Designing a minibinder against SUS1

Our target is the transcription and mRNA export factor SUS1 from Boletales, with this sequence: MMSKAAPEIESLYSQVHRRMVESGEWDRILRLLAAKLSEHGWSDELCHRAKERARAMDPLSFRAVLEEISPHAQVTVPLAVKREITNLIRQYVREQFEK

We start from this 91-residue minibinder: MDIFDKILKSISKKEPEKLIEYFDSKEGLTDEERLAYIFLKGYKNNPSPNDKDVIEELKKFGVSEEDIVSILLKVLIYLFIIFFIKASVLS

Nothing here rests on measurement; every structure and every effect is a computed prediction.

Our first mutant of the binder is Lys59Val + Glu66Gln + Ile68Phe + Phe84Asp, and its predicted binding is greatly reduced. In the parent, the best design so far, Phe84 lies against the target's Trp42, Ser43, Leu46 and Cys47, Glu66 pairs with its Arg90, and Lys59 and Ile68 meet its Phe97. The mutant cannot be placed reliably on the target. Putting a charged aspartate on a largely hydrophobic patch is a likely cost, though any of the mutations could contribute.

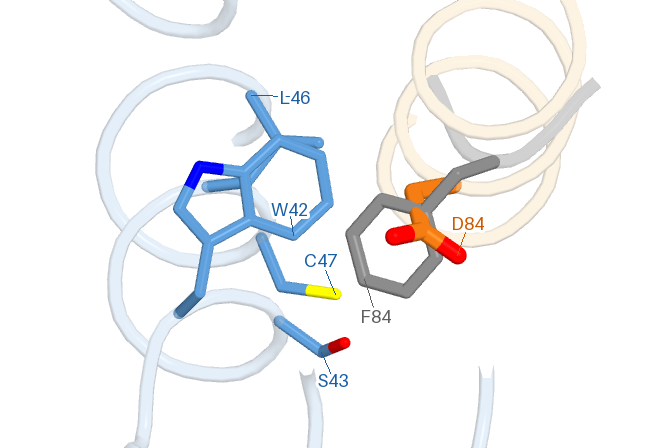
Phe84Asp beside target Trp42, Ser43, Leu46 and Cys47, with the old side chain in gray, the new one in orange and target residues in blue. The close-ups each come from a single predicted structure, whose polar contacts are dashed; only those that persist from model to model count as bonds in the text.

The Phe4Trp + Leu73Ile variant shows essentially unchanged predicted binding. Trp4 still rests on the target's Ala34 and Ser38, though it leaves Ser43, and Ile73 meets the target's Ile85 and Ile89 just as leucine does. An aliphatic side chain of the same size seems acceptable at 73. We keep the parent.

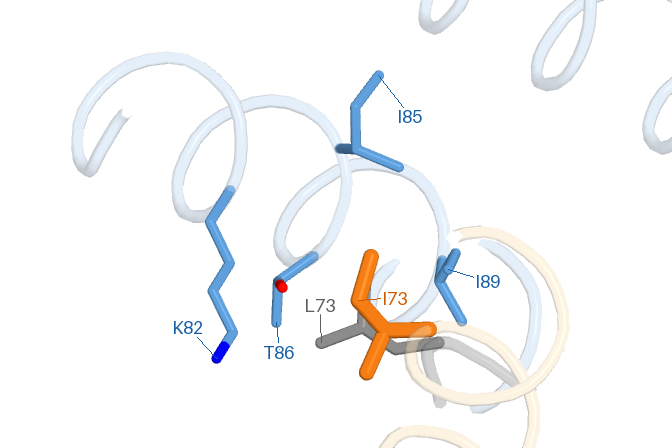
Leu73Ile with target Lys82, Ile85, Thr86 and Ile89.

In our computational screen, Phe39Tyr + Leu73Phe is predicted to weaken binding. Phe39 spans the target's Tyr13, Ser14 and His17, whereas tyrosine retains only His17, perhaps because its hydroxyl is awkward to accommodate. Phe73 reaches further than leucine, adding the target's Lys82 and Thr86, but a broader footprint need not mean a better fit. Neither mutation goes forward.

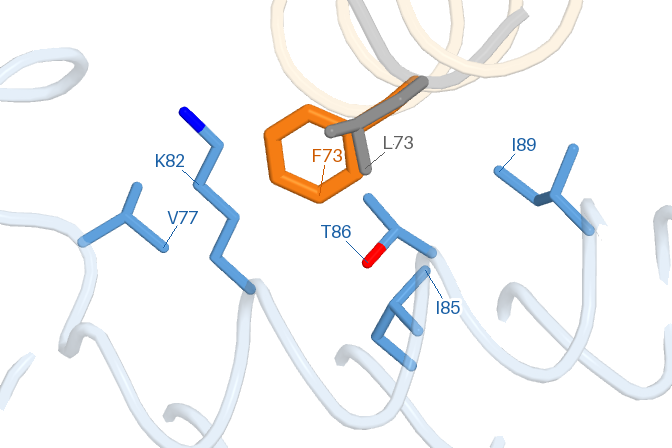
Leu73Phe with target Val77, Lys82, Ile85, Thr86 and Ile89.

After Glu65Asp + Tyr78Ile, predicted binding is sharply reduced. Glu65 forms a salt bridge with the target's Arg94 and lies along its Val93 and Phe97. Aspartate, a carbon shorter, loses the bridge and only grazes those hydrophobic residues, which suggests that reach matters as well as charge. Binder position 78 makes little contact before or after. The parent stays.

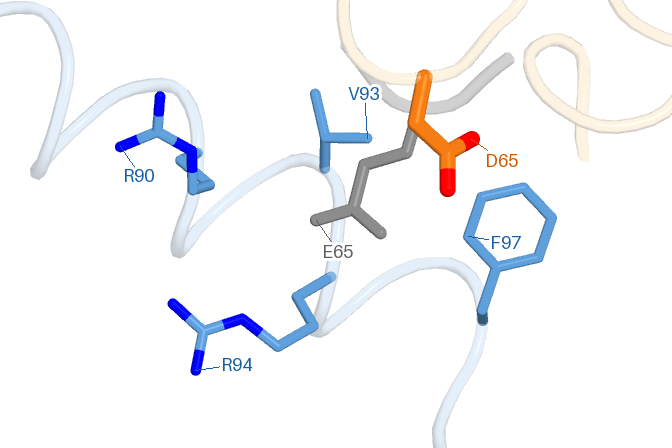
Glu65Asp with target Arg90, Val93, Arg94 and Phe97.

The Arg34Lys + Leu35Ile variant shows poorer predicted binding. Arg34 pairs with the target's Glu10, and Leu35 leans on the same residue. Lys34 finds no lasting partner, and Ile35 merely brushes the target's Tyr13. Lysine lacks arginine's broad charged group and isoleucine branches closer to the backbone, so either may spoil the local geometry. We set this mutant aside.

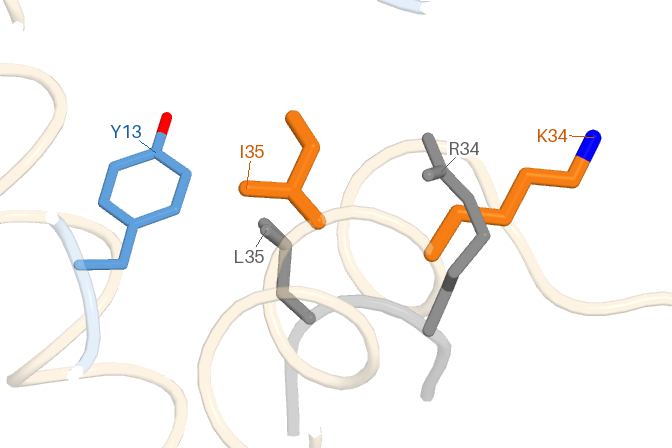
Arg34Lys + Leu35Ile near target Tyr13, with the old binder laid onto the new pose.

In our screen, Phe4Ala + Ile68Val + Lys86Leu + Ser88Ile is predicted to strengthen binding. Where Ser88 meets only the target's Cys47, isoleucine extends to Ala50 and Lys51. Val68 keeps the target's Val93 and Phe97 and adds Tyr13, while Leu86 offers its Phe62 an uncharged neighbor in place of lysine. Ala4 gives up most of the ring's contact, but next door the binder's Asp5 gains a salt bridge to target Arg31. Better hydrophobic matching is a plausible explanation, although we cannot credit any one mutation. This mutant becomes the parent.

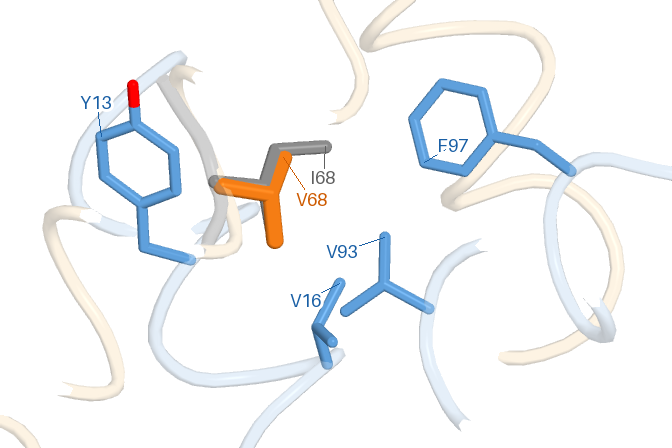
Ile68Val with target Tyr13, Val16, Val93 and Phe97.

With Leu35Ile + Asn50Ile + Val63Ile + Ile85Ala, modelled binding is greatly reduced. Ile85 covers the target's Phe62, Leu66 and Ile69; alanine no longer reaches Ile69 and probably leaves a gap. Position 35 lets go of the target's Glu10 and Tyr13. Ile50 picks up target Arg19 and Ile63 keeps valine's partners, but that evidently does not compensate, and we keep the parent.

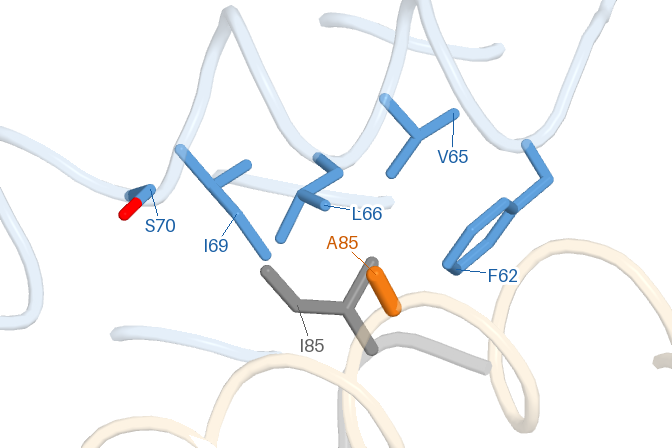
Ile85Ala with target Phe62, Val65, Leu66, Ile69 and Ser70.

The Asp31Ile + Phe39Leu + Leu72Glu + Ile81Gln variant shows far poorer predicted binding. No trustworthy complex emerges, so we can reason only from the parent. There, Leu72 sits against the target's Ile89, Ile81 against its Trp42 and Ala73, Phe39 among its Tyr13, His17 and Trp26, and Asp31 by its Ser3. Charged or polar groups at 72 and 81 would probably be costly to bury. We discard these mutations.

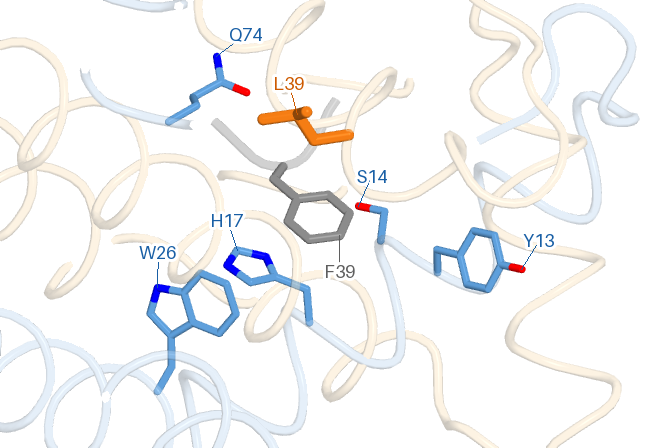
Phe39Leu laid onto the parent's pose, with target Tyr13, Ser14, His17, Trp26 and Gln74.

Our screen predicts that Phe39Arg + Leu58Ala + Glu65Met + Leu86Met weakens binding. Arg39 makes a hydrogen bond to the backbone of target Glu10 but abandons His17 and Trp26. Ala58 keeps the target's Leu12 and loses Tyr13. Met65 lies against target Arg94 without being able to form a salt bridge, and Met86 stays on target Phe62. The new hydrogen bond appears too little to offset the losses, so the parent stands.

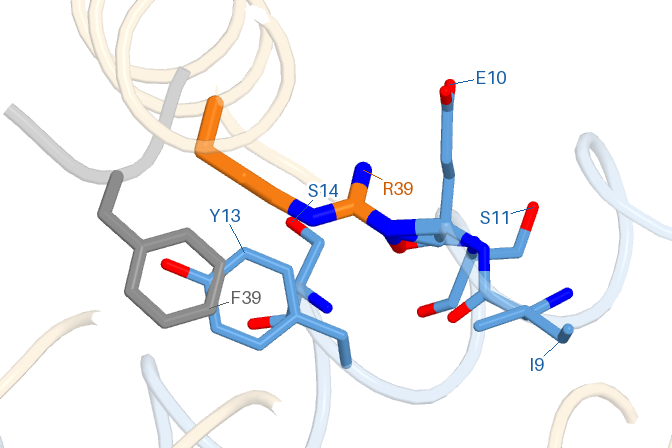
Phe39Arg with target Glu10, Tyr13 and Ser14, the old binder laid onto the new pose.

After Ser25Glu + Phe61Lys, predicted binding is about the same. Position 25 loses its hydrogen bond to the target's Arg63. Phe61 rests on the target's Glu8, Ile9 and Leu12; lysine keeps Ile9, leaves Leu12 and forms a salt bridge with Glu8. These changes may each be small, or they may cancel. We do not adopt this mutant.

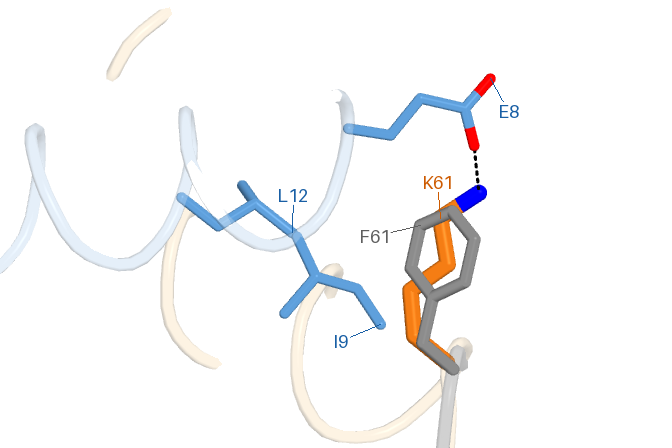
Phe61Lys with target Glu8, Ile9 and Leu12.

The Pro47Tyr + Ser64Ile variant shows much poorer computed binding, and its position on the target is uncertain. In the parent, Pro47 only skims the target's Arg18, and Ser64 its Phe97, so the contacts do not explain the result. Both sit in binder loops, where proline and serine may support the turns that arrange the helices. We retain both.

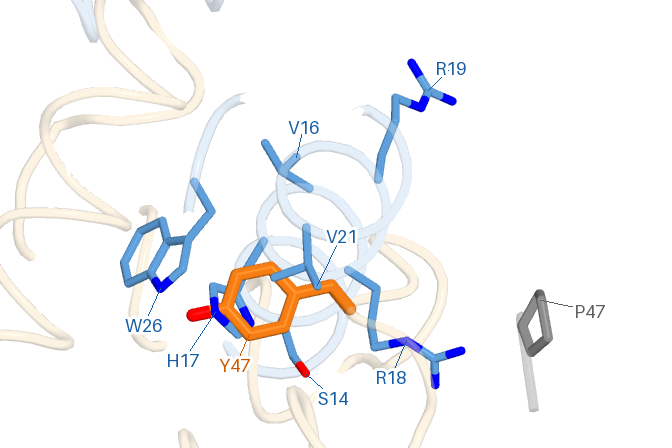
Pro47Tyr laid onto the parent's pose, near target His17, Arg18, Arg19 and Val21.

In the screen, Ser25Lys + Leu35Lys + Val69Ile + Phe80Met is predicted to weaken binding severely. Neither lysine holds a stable contact, so the hydrogen bond to target Arg63 and the contacts with target Glu10 and Tyr13 disappear from these positions. Phe80 fills a site lined by the target's Leu30, Leu33, Ala34, Leu37 and Trp42, and the slimmer methionine misses Leu30 and Leu37. Ile69 keeps valine's partners. The binder also shifts on the target, perhaps because its anchors loosen. The parent remains.

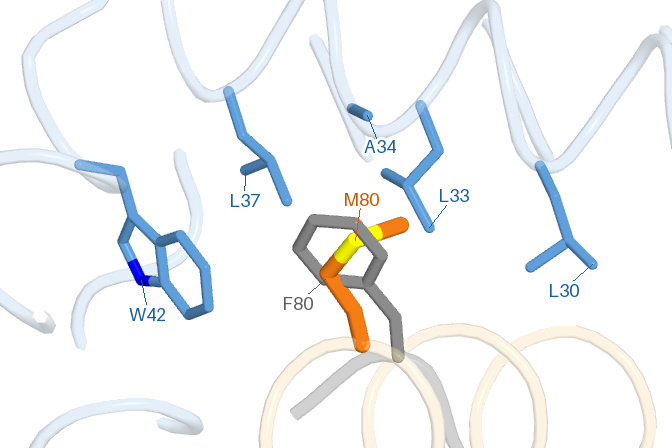
Phe80Met with target Leu30, Leu33, Ala34, Leu37 and Trp42.

After Phe61Lys + Val75Gly, predicted binding is greatly improved. Lys61 retains only the target's Ile9, this time without a salt bridge. Val75 has no stable target contact, and glycine just grazes target Trp26, so the mutated residues' own contacts explain little. Elsewhere, the binder's Leu72 gains target Val16, its Ile7 gains Leu30 and its Ala4 gains Arg31. Since Phe61Lys makes no clear difference alongside Ser25Glu, we might suspect Gly75, alone or with Lys61: removing a side chain could let the helices settle closer. Both mutations go into the new parent.

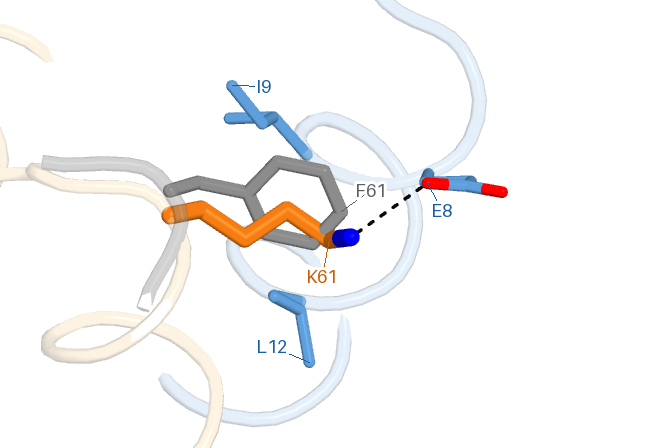
Phe61Lys beside target Glu8, Ile9 and Leu12.

The Leu58Ala + Ile71Phe + Phe84Tyr + Ile88Leu variant shows far poorer modelled binding. Ala58 loses the target's Tyr13 and Phe97, and Leu88 loses its Ala50 and Lys51. Tyr84 gains a hydrogen bond to the backbone of target Ser43 but leaves Cys47, while position 71 stays on target Tyr13. Thinner hydrophobic contact at several sites is the likely cost, and we keep the parent.

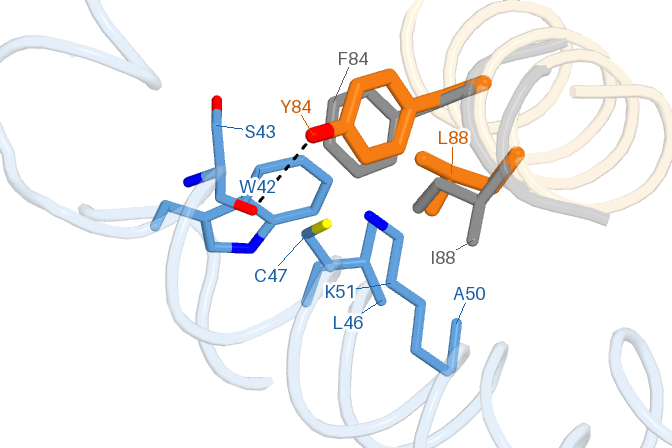
Phe84Tyr + Ile88Leu with target Ser43, Leu46, Cys47, Ala50 and Lys51.

In our screen, Ser25Glu + Ile71Val is predicted to leave binding roughly unchanged. Glu25 replaces serine's hydrogen bond to target Arg63 with a salt bridge, and the smaller Val71 still reaches target Tyr13. A charge pair has to compete with water, which may be why we see no net gain. The parent is retained.

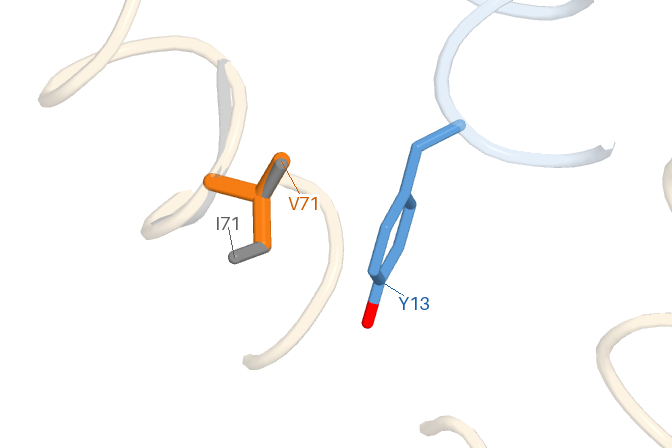
Ile71Val with target Tyr13.

With Asp5Leu + Glu65Asp + Leu73Phe + Leu79Arg, predicted binding is greatly reduced. Leu5 cannot keep the salt bridge to target Arg31. Asp65 loses the target's Val93, Arg94 and Phe97 and sits near its Glu98, where like charges should repel. Phe73 again spreads onto target Lys82 and Thr86, and Arg79, making as little contact as leucine, brings a charge near target Trp26 and Leu30. Poorer charge matching probably contributes, and none of these mutations is kept.

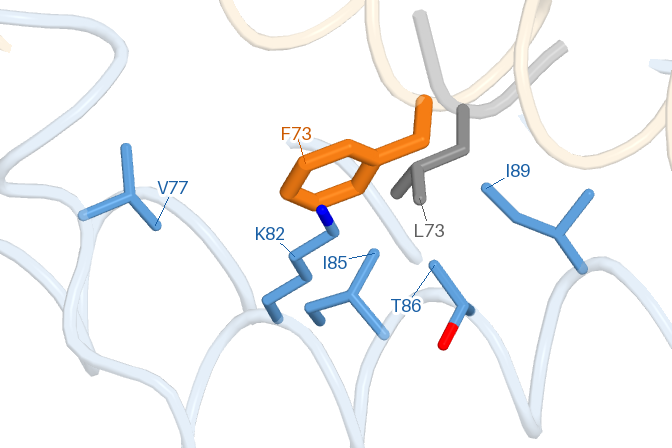
Leu73Phe beside target Val77, Lys82, Ile85, Thr86 and Ile89.

Our best design overall therefore carries Phe4Ala + Phe61Lys + Ile68Val + Val75Gly + Lys86Leu + Ser88Ile. Its interface is modelled with confidence, and its predicted binding is far better than that of the starting design. Here is its sequence: MDIADKILKSISKKEPEKLIEYFDSKEGLTDEERLAYIFLKGYKNNPSPNDKDVIEELKKKGVSEEDVVSILLKGLIYLFIIFFILAIVLS

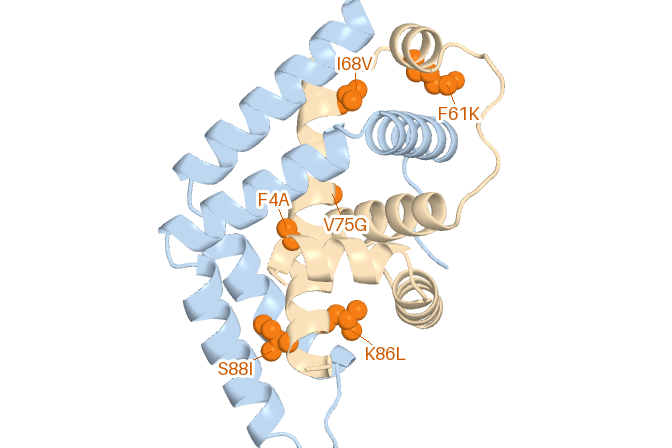
The whole final complex, with the target in pale blue, the binder in pale orange and side chains that differ from the start as orange spheres.

So what does this target want? With the caution that our mutations always come in groups, the predictions favor a long hydrophobic face on the binder's last helix. Val68, Val69, Leu72 and Leu73 cover the target from Ile85 to Phe97, with Leu76 beside its Trp26. Phe80, Ile81 and Phe84 occupy the region around target Trp42 and Leu46, Ile85 and Leu86 meet target Phe62, and Ile88 reaches target Ala50. On the binder's other helices, they favor Leu35, Phe39 and Leu58, and they allow very small residues at 4 and 75.

Around that face, the predictions favor charges that reach their partners: binder Asp5 to target Arg31, binder Arg34 to target Glu10, and binder Glu65 to target Arg94. Binder positions 25 and 61 offer some latitude. The models argue against polar or charged replacements on the hydrophobic face, shorter side chains at 58, 65 or 85, an aromatic ring at 73, and bulky replacements for the loop residues Pro47 and Ser64.